The starting design is a 124-residue nanobody aimed at a polyketide cyclase from Alphaproteobacteria. The structures and outcomes described here all come from a model's predictions, and none has been measured.

Target: MASTEDVLNHHLTCFGAGDMEGVLADYTEESVMEVPDARLQGLDALRAAFTAFFADFGKGTPSFEMLRSSVNGEFAYIFWKAQTEDNDYHIGSDTFVIRDGKIVYQTFAAHIVPRN

Starting nanobody: QVQLVESGGGLVQAGGSLKVSCAASGRTFMINLMAWFRQAPGKEREFVSGISSDGDTYYADSVKGRFTISRDNTKNTVSLQMDSLKPEDTAVYYCAAVPIDLSDVGDPTKWAYWGQGTQVTVSS

In silico complex, binder last:
């Protein structure tokens, strides 16, 4: 059974590689991601969200800095910043609840400012 | 994808010095920890030294005081300066990387990316 640390590691590795199917393999149809203006549930909604992120992070040479990561039981937390060609992510924060090797619940919030 | 390539291995006399380097290429923006492992013939792969993107360093007890890890984030390289080498340091040295902080840096199964290794041989 993959641990919370293993799932977080796999998620970020797949995100960095632009591997959509790898990212989605850690979710189920019951998985929920809360973002500031929406509640996303299930693989179709998550695919749409990650499609947008991959489009942004797929341009040029993005930067990403993990300011903090932590794992405690079922909970994983990351606090980060990033820059893409189009956007400054001044801060970003995610919390993950991971059960039975799957992300069952996640929050995402970021302060995103367009770069023009 | 990420590729890790080691260089700088070779043959050196006991008491001598050698520097091995690892270059990361591809989409490296998610890498946080980089490390050196080594594997001697007939032995398990073991952690040698690691360094985070913000410069925190880790050393196995057997190499403390003799080995120095360093990292150049602009070139995406990590280096291991090995001084006061002993025959028991003979091994293939592997570069490894991962996007998170690890609770157990010494567990090889926790590392996402691996190089092909470079041979270091210390003669008596």
């Amino acid at each position: 059974m993959a641990s919370t640390e293993d799932v977080l590691n796999h998620h970020l590795t797949c995100f960095g590689a632009g591997d959509m199917e790898g990212v989605l393999a850690d979710y189920t149809e019951e998985s929920v991601m809360e973002v500031p203006d929406a509640r996303l549930q299930g693989l179709d909604a998550l695919r749409a969200a990650f499609t947008a992120f991959f489009a942004d992070f797929g341009k040029g040479t993005p930067s990403f800095e993990m300011l903090r990561s932590s794992v405690n039981g079922e909970f994983a937390y990351i606090f980060w910043k990033a820059q893409t060609e189009d956007n400054d992510y001044h801060i970003g924060s995610d919390t993950f609840v991971i059960r039975d090797g799957k992300i069952v619940y996640q929050t995402f919030a970021a302060h995103i400012v367009p770069r023009n | 994808q990420v590729q890790l390539v080691e260089s700088g291995g070779g043959l050196v006399q006991a008491g001598g010095s050698l520097k091995v380097s690892c270059a990361a290429s591809g989409r490296t923006f998610m890498i946080n920890l980089m490390a050196w492992f080594r594997q001697a013939p007939g032995k398990e792969r073991e952690f040698v030294s690691g360094i985070s993107s913000d410069g925190d360093t880790y050393y196995a007890d057997s190499v403390k005081g003799r080995f120095t890890i360093s990292r150049d984030n602009t070139k995406n390289t990590v280096s291991l300066q090995m001084d006061s080498l002993k025959p028991e340091d003979t091994a293939v040295y592997y570069c490894a990387a991962v996007p998170i902080d690890l609770s157990d840096v010494g567990d090889p199964t926790k590392w996402a990316y691996w190089g092909q290794g470079t041979q270091v041989t210390v003669s008596s």

Residues are numbered sequentially along each chain, without an antibody numbering scheme. The nanobody sits against a helical stretch near the target's N-terminus. In CDR1, F29 rests on target G16, F57, P62 and F64, and M30 lies beside it. CDR3 follows the helix from target E5 to T13, packing through P99, I100 and Y113 and making polar contacts through S103 and K110.

Each mutant carries one nanobody substitution and is compared with the working design, the best one up to that point.

## Mutant 1: R27L

Problem: R27, in CDR1, only grazes target G16, F57 and G58. What does R27L do?

Solution: The mutant is less likely to bind, by the model, and has no reliable pose to inspect. Arginine's reach or charge may matter despite its light contact.

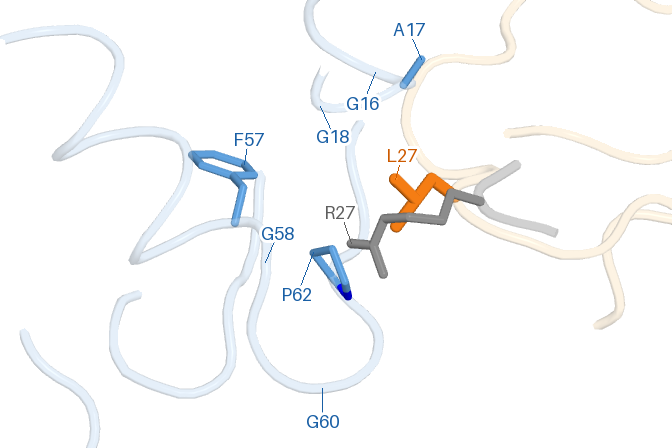
R27L near target G16, F57 and G58, with the old side chain gray, the new one orange and target residues blue. Each close-up shows one of several predicted models, with close polar atoms joined by dashes; the description keeps to bonds found in a majority of the models.

## Mutant 2: S103P

Problem: S103, in CDR3, hydrogen-bonds to target E5 through both backbone and side chain. How does S103P fare?

Solution: It is predicted to destabilize the complex, and the pose becomes uncertain. Proline has neither a hydroxyl nor a backbone NH, so it probably cannot keep those bonds.

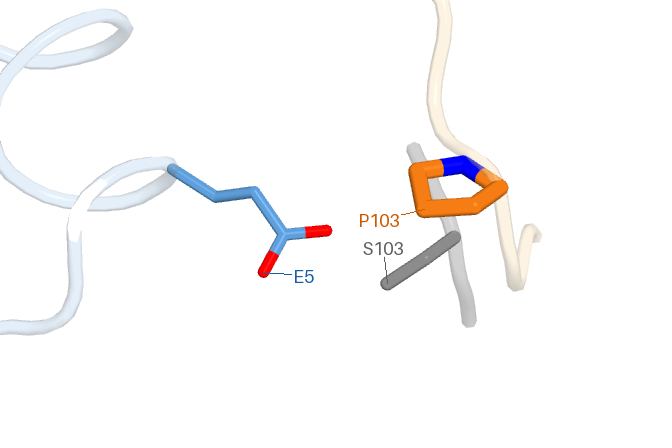
S103P beside target E5.

## Mutant 3: M30F

Problem: M30 packs against target L12, G16 and F64. What happens with M30F, another hydrophobic residue?

Solution: By the model, binding becomes less likely. No dependable pose emerges, but a rigid ring may be too bulky where flexible methionine fits.

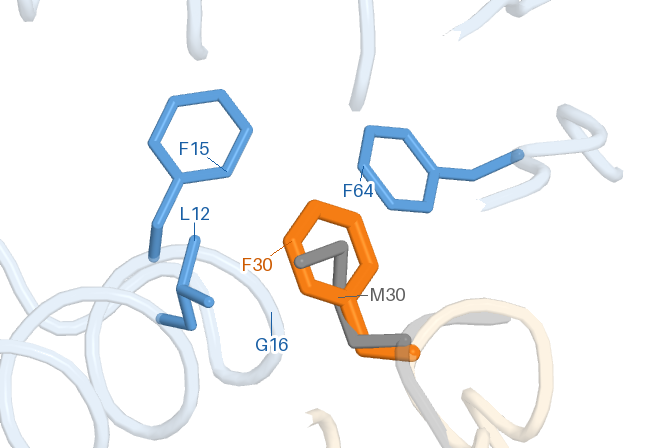
M30F among target L12, F15, G16 and F64.

## Mutant 4: R27K

Problem: R27K keeps the positive charge of the arginine that skims target G16, F57 and G58. Does the prediction move?

Solution: The mutant is about as likely to bind, by the model, so R27 stays. Lysine packs on target A17 and hydrogen-bonds to its backbone. A long, positive side chain seems to supply something leucine cannot.

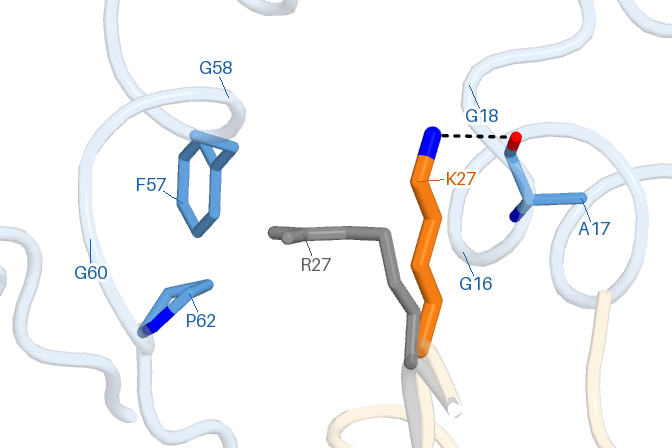
R27K near target G16, A17, F57 and G58.

## Mutant 5: I100R

Problem: I100, in CDR3, lies against target E5, L8 and N9. What comes of I100R, a positive charge near that glutamate?

Solution: The substitution is predicted to destabilize the complex, and the model cannot place the nanobody with confidence. Any attraction to E5 may be outweighed by losing compact, nonpolar packing on L8.

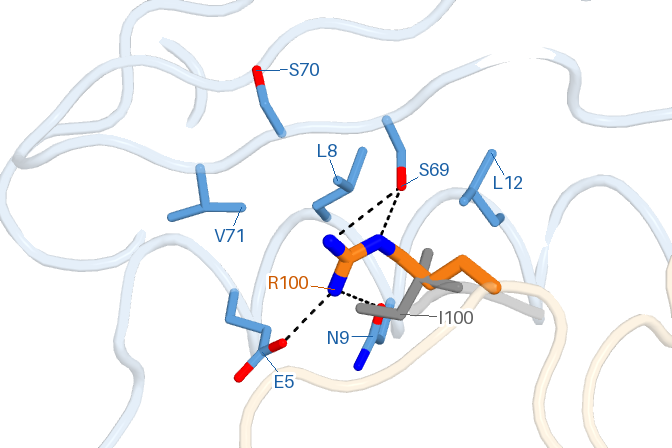
I100R with target E5, L8, N9 and L12.

## Mutant 6: P99S

Problem: P99 rests on target N9 and L12. What is the effect of P99S, which is small and polar?

Solution: The mutant is far less likely to bind, by the model, and yields no trustworthy pose. Serine gives up both a nonpolar surface and a backbone restraint, and either could matter.

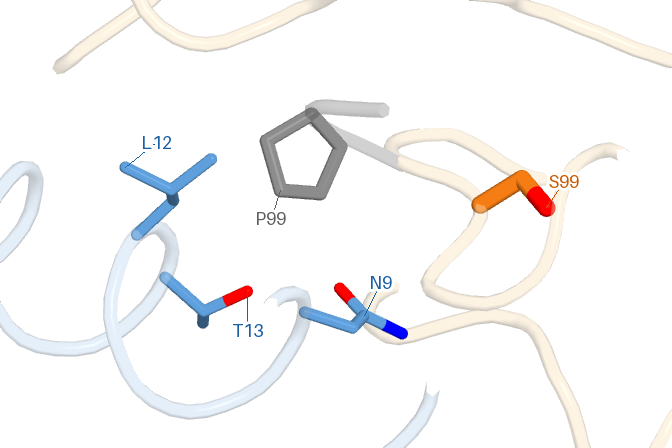
P99S laid onto the earlier design's pose, with target N9, L12 and T13.

## Mutant 7: P99V

Problem: P99V puts a nonpolar residue of similar size in place of the proline on target N9 and L12. How does it compare?

Solution: It is predicted to destabilize the complex sharply, again with no settled pose. Since serine and valine both fare poorly, proline's ring probably matters for the shape it gives CDR3.

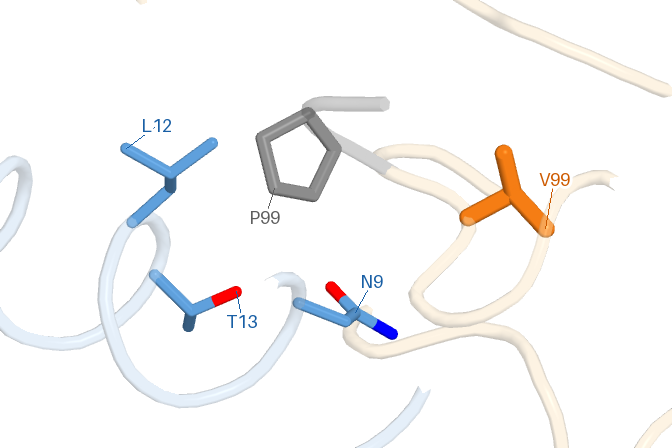
P99V laid onto the earlier design's pose, near target N9, L12 and T13.

## Mutant 8: L102M

Problem: L102, in CDR3, just brushes target E5. What does the conservative substitution L102M do?

Solution: Binding is less likely, by the model, and the placement is unclear. So faint a contact does not explain the loss, though leucine's branched shape may support the loop.

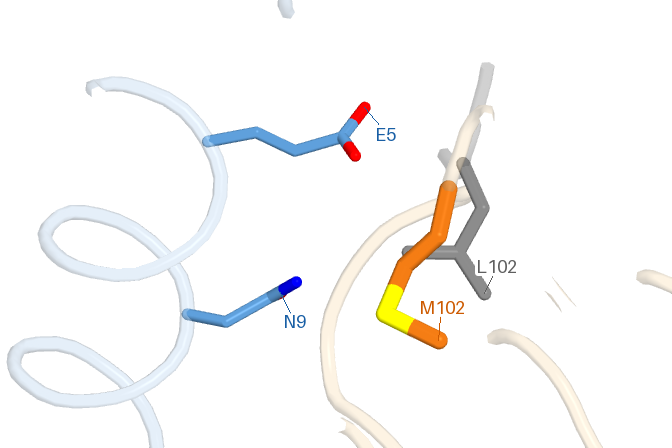
L102M near target E5 and N9.

## Mutant 9: I100W

Problem: I100W offers a large aromatic ring where isoleucine meets target E5, L8 and N9. What follows?

Solution: The ring is predicted to destabilize the complex, and no convincing pose is found. Together with arginine, this suggests little room for a larger side chain against the helix.

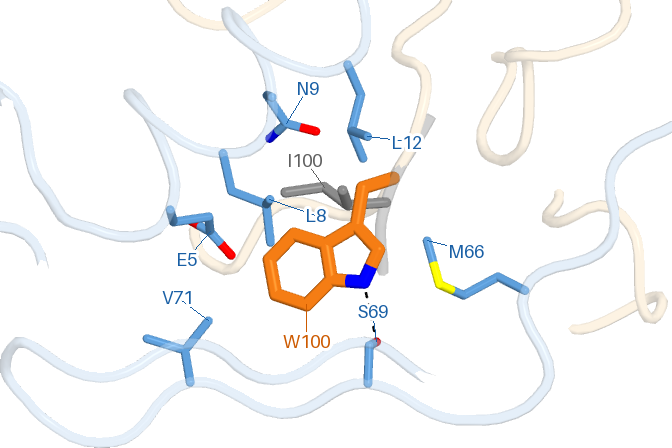
I100W with target E5, L8, N9, L12 and M66.

## Mutant 10: S103K

Problem: S103K replaces the serine that hydrogen-bonds to target E5 with a long, positive residue. What changes?

Solution: The predicted stability of the complex is essentially unchanged, and S103 is retained. Lysine keeps the backbone bond to E5, packs on target V71 and hydrogen-bonds to V71's backbone, while nanobody L102 settles against E5. The serine hydroxyl looks replaceable, and the backbone bond may be what proline could not supply.

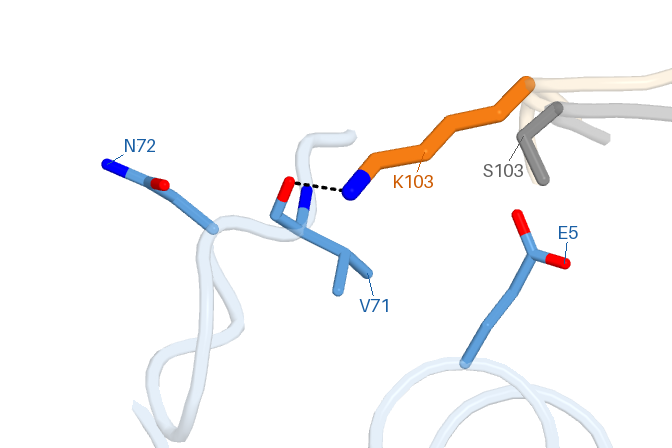
S103K with target E5, V71 and N72.

## Mutant 11: M30V

Problem: M30V shortens the side chain that sits on target L12, G16 and F64. How does the model respond?

Solution: It finds binding about equally likely, so M30 remains. Valine touches the same residues. Elsewhere, nanobody N32 meets target M66, D101 gains a backbone hydrogen bond to target S69, and I100 loses its packing on E5. The site appears to accept a smaller aliphatic residue more readily than a ring.

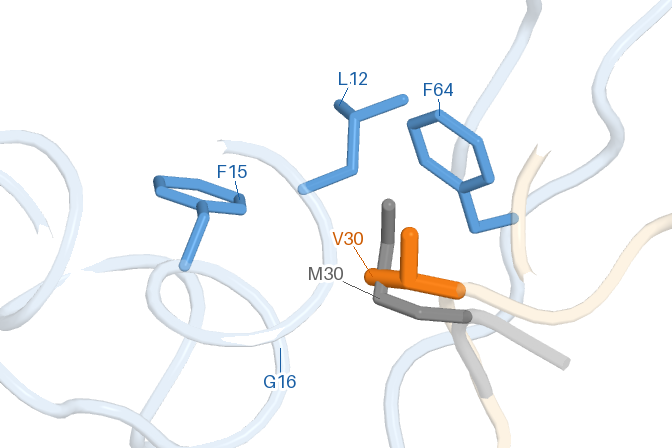
M30V among target L12, F15, G16 and F64.

## Mutant 12: V105P

Problem: V105, in CDR3, makes no consistent contact with the target. What does V105P do?

Solution: The substitution is predicted to stabilize the complex and joins the working design. Proline has no lasting contact either, so the interface does not explain the gain. It may hold the loop in a shape that suits the target.

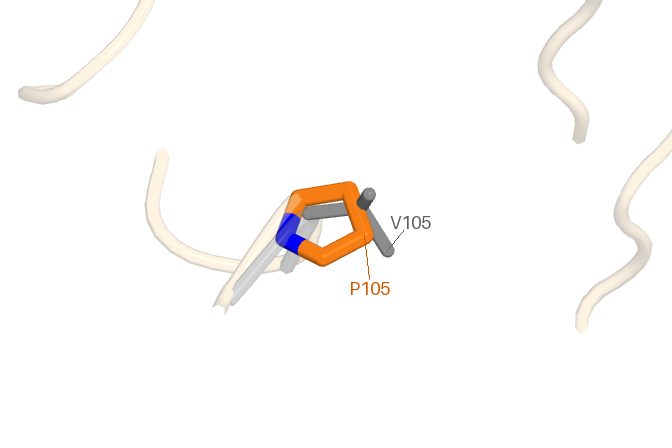
V105P, with no target residue close enough to be drawn.

## Mutant 13: Y113P

Problem: Y113, at the end of CDR3, packs on target T13. How does Y113P fare in the design carrying P105?

Solution: This mutant is much less likely to bind, by the model, and its pose is unresolved. Proline removes the aromatic ring and may also distort the base of the loop, and this mutant cannot separate the two effects.

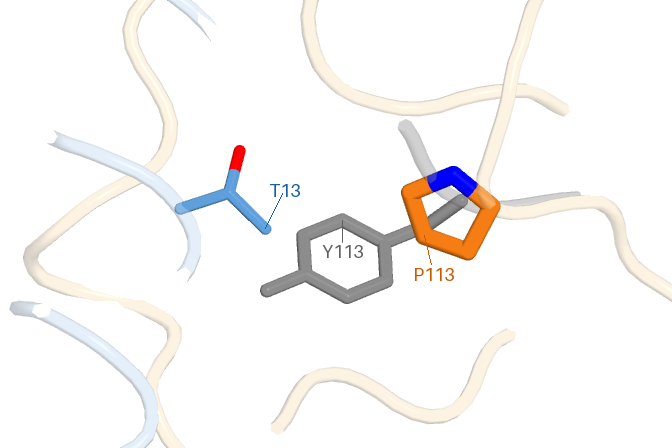
Y113P laid onto the earlier design's pose, beside target T13.

## Mutant 14: D101L

Problem: D101, in CDR3, makes only glancing contact with target E5 and S69. What is the effect of D101L?

Solution: Binding becomes more likely, by the model, and L101 joins P105 in the working design. Leucine still only grazes E5, while nanobody R27 loses packing on target A17 and P99 loses it on N9. These contacts do not account for the gain, but removing a negative charge near E5 may help.

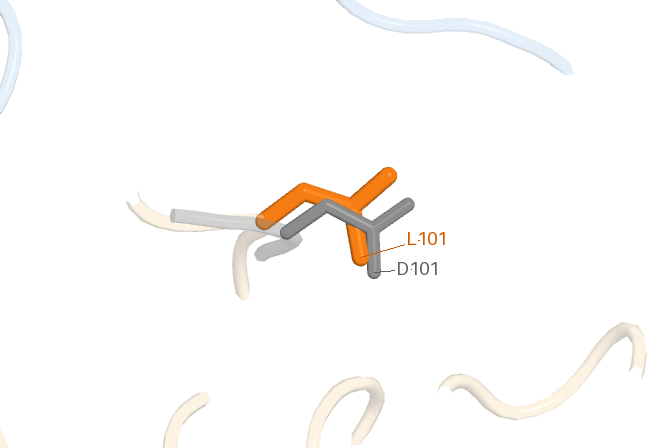
D101L, with no target residue near enough to be drawn.

## Mutant 15: K110T

Problem: K110, in CDR3, forms a salt bridge with target D6 and a backbone hydrogen bond to N9. What happens with K110T?

Solution: It is predicted to destabilize the complex severely. Threonine makes neither bond and only skims E5, D6 and N9. Nanobody V98 gains packing on N9, and L102 takes over from I100 on E5. A short, neutral residue cannot pair with the aspartate, which likely explains much of the loss.

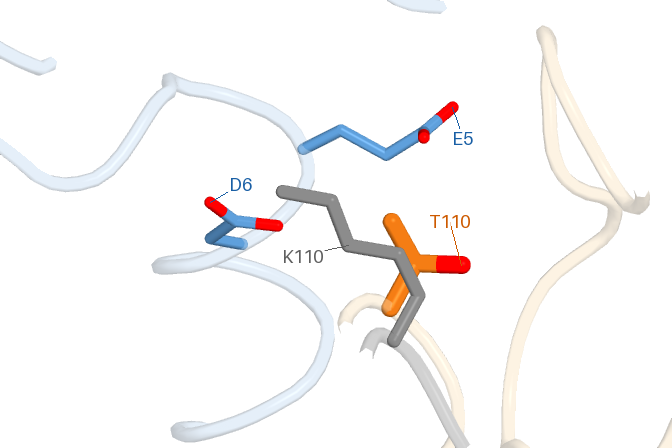
K110T near target E5 and D6.

## Mutant 16: L101A

Problem: L101 touches target E5 only lightly. What does trimming it with L101A do?

Solution: The mutant is less likely to bind, by the model. Alanine also grazes E5, but the loop's contacts shift: V98 packs on target N9, the backbone hydrogen bond to N9 passes from K110 to I100, and I100 stops packing on E5. Alanine is uncharged too, so leucine probably contributes through its size as well.

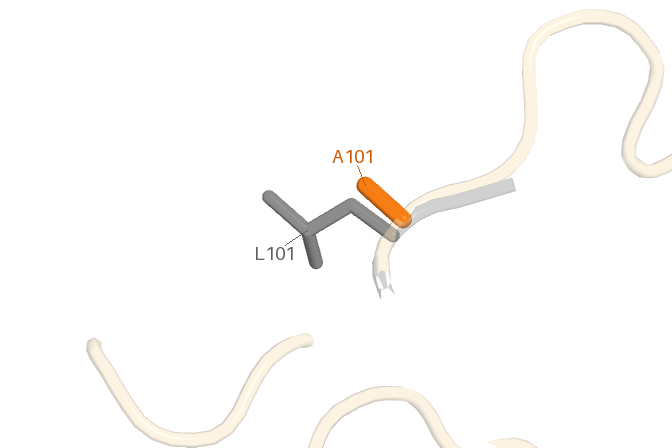
L101A, with no target residue close enough to appear.

## Mutant 17: L102G

Problem: In the working design, L102 brushes target E5 and N9. What comes of removing its side chain with L102G?

Solution: A large destabilization of the complex is predicted. Glycine just grazes E5, and the contacts of V98, I100 and K110 shift as they do with L101A. Like the methionine mutant, this hints that leucine shapes the loop, and glycine's flexibility may add to the cost.

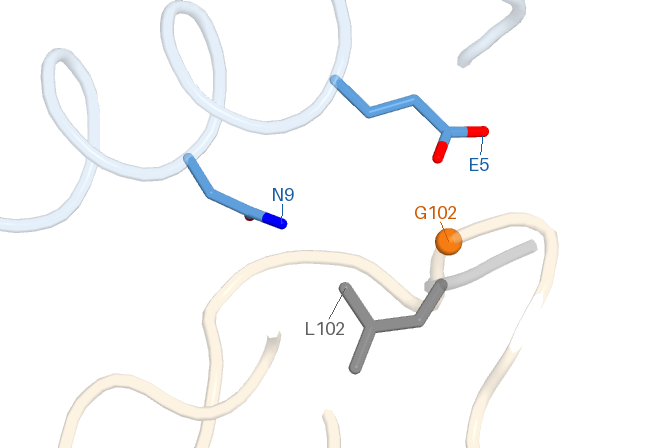
L102G near target E5 and N9.

## Mutant 18: R27T

Problem: R27 now hydrogen-bonds to the backbone of target F57. How does the shorter, neutral R27T compare?

Solution: By the model, it is far less likely to bind. Threonine bonds to the backbone of target G16 instead. In CDR3, V98 gains packing on target N9, and I100 replaces K110 as N9's backbone partner. A hydrogen bond alone seems insufficient at 27, where only long, positive residues hold up.

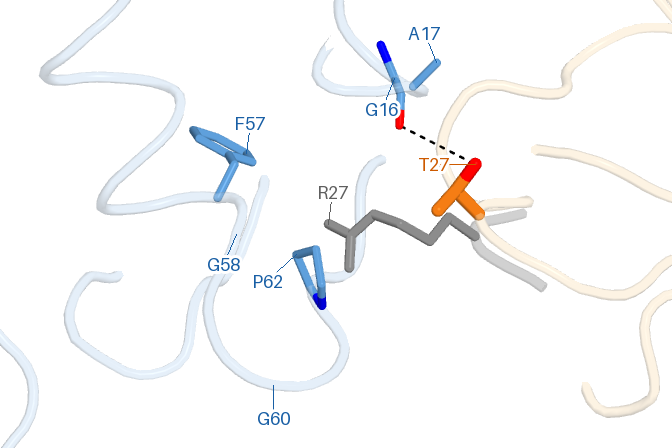
R27T near target G16, A17, F57 and G58.

## Mutant 19: L101F

Problem: L101F enlarges the leucine that skims target E5 into an aromatic residue. What is the result?

Solution: Phenylalanine is predicted to destabilize the complex, so L101 stays. It makes the same faint contact, and the loop's contacts rearrange as with alanine. Leucine's intermediate size may suit the loop best, though its direct contacts do not show why.

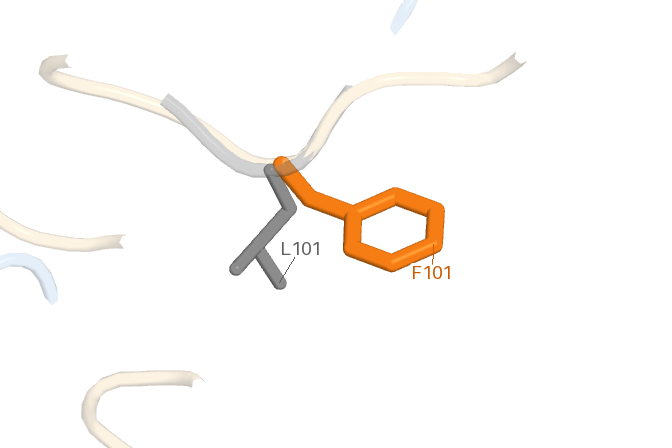
L101F, with no target residue close enough to be drawn.

## What this target wants

The best design overall carries V105P and D101L. It is far more likely to bind than the starting nanobody, by the model, although confidence in its predicted interface is only moderate.

Final nanobody: QVQLVESGGGLVQAGGSLKVSCAASGRTFMINLMAWFRQAPGKEREFVSGISSDGDTYYADSVKGRFTISRDNTKNTVSLQMDSLKPEDTAVYYCAAVPILLSDPGDPTKWAYWGQGTQVTVSS

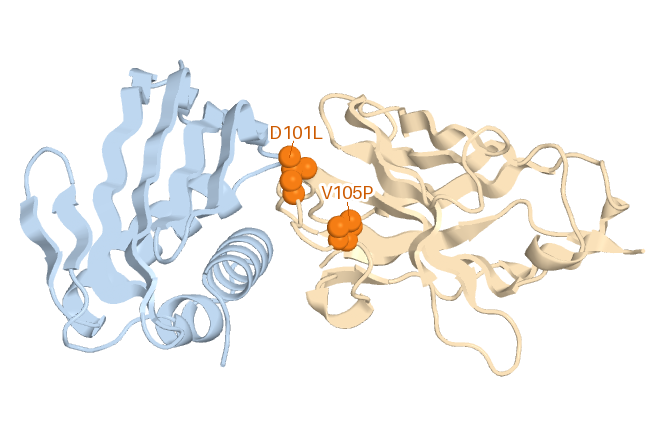
The whole final complex, with the target pale blue, the nanobody pale orange and the side chains that differ from the start as orange spheres.

In CDR1, the predictions favor a long, positive residue at 27, near the backbone of target F57, and an aliphatic methionine or valine at 30, on target L12, G16 and F64. F29, never varied, covers target F15, G16, F57 and P62.

In CDR3, they favor proline at 99 against target L12 and compact isoleucine at 100 against E5, L8 and N9. Position 103 does best with a backbone able to hydrogen-bond to E5, and 110 with a lysine that pairs with D6. Leucines at 101 and 102 and proline at 105 are also favored despite little or no contact, probably through their effect on the loop.

The predictions argue against bulkier residues at 30 and 100, neutral ones at 27 and 110, aspartate at 101, replacing P99 or L102, and proline at 103 or 113.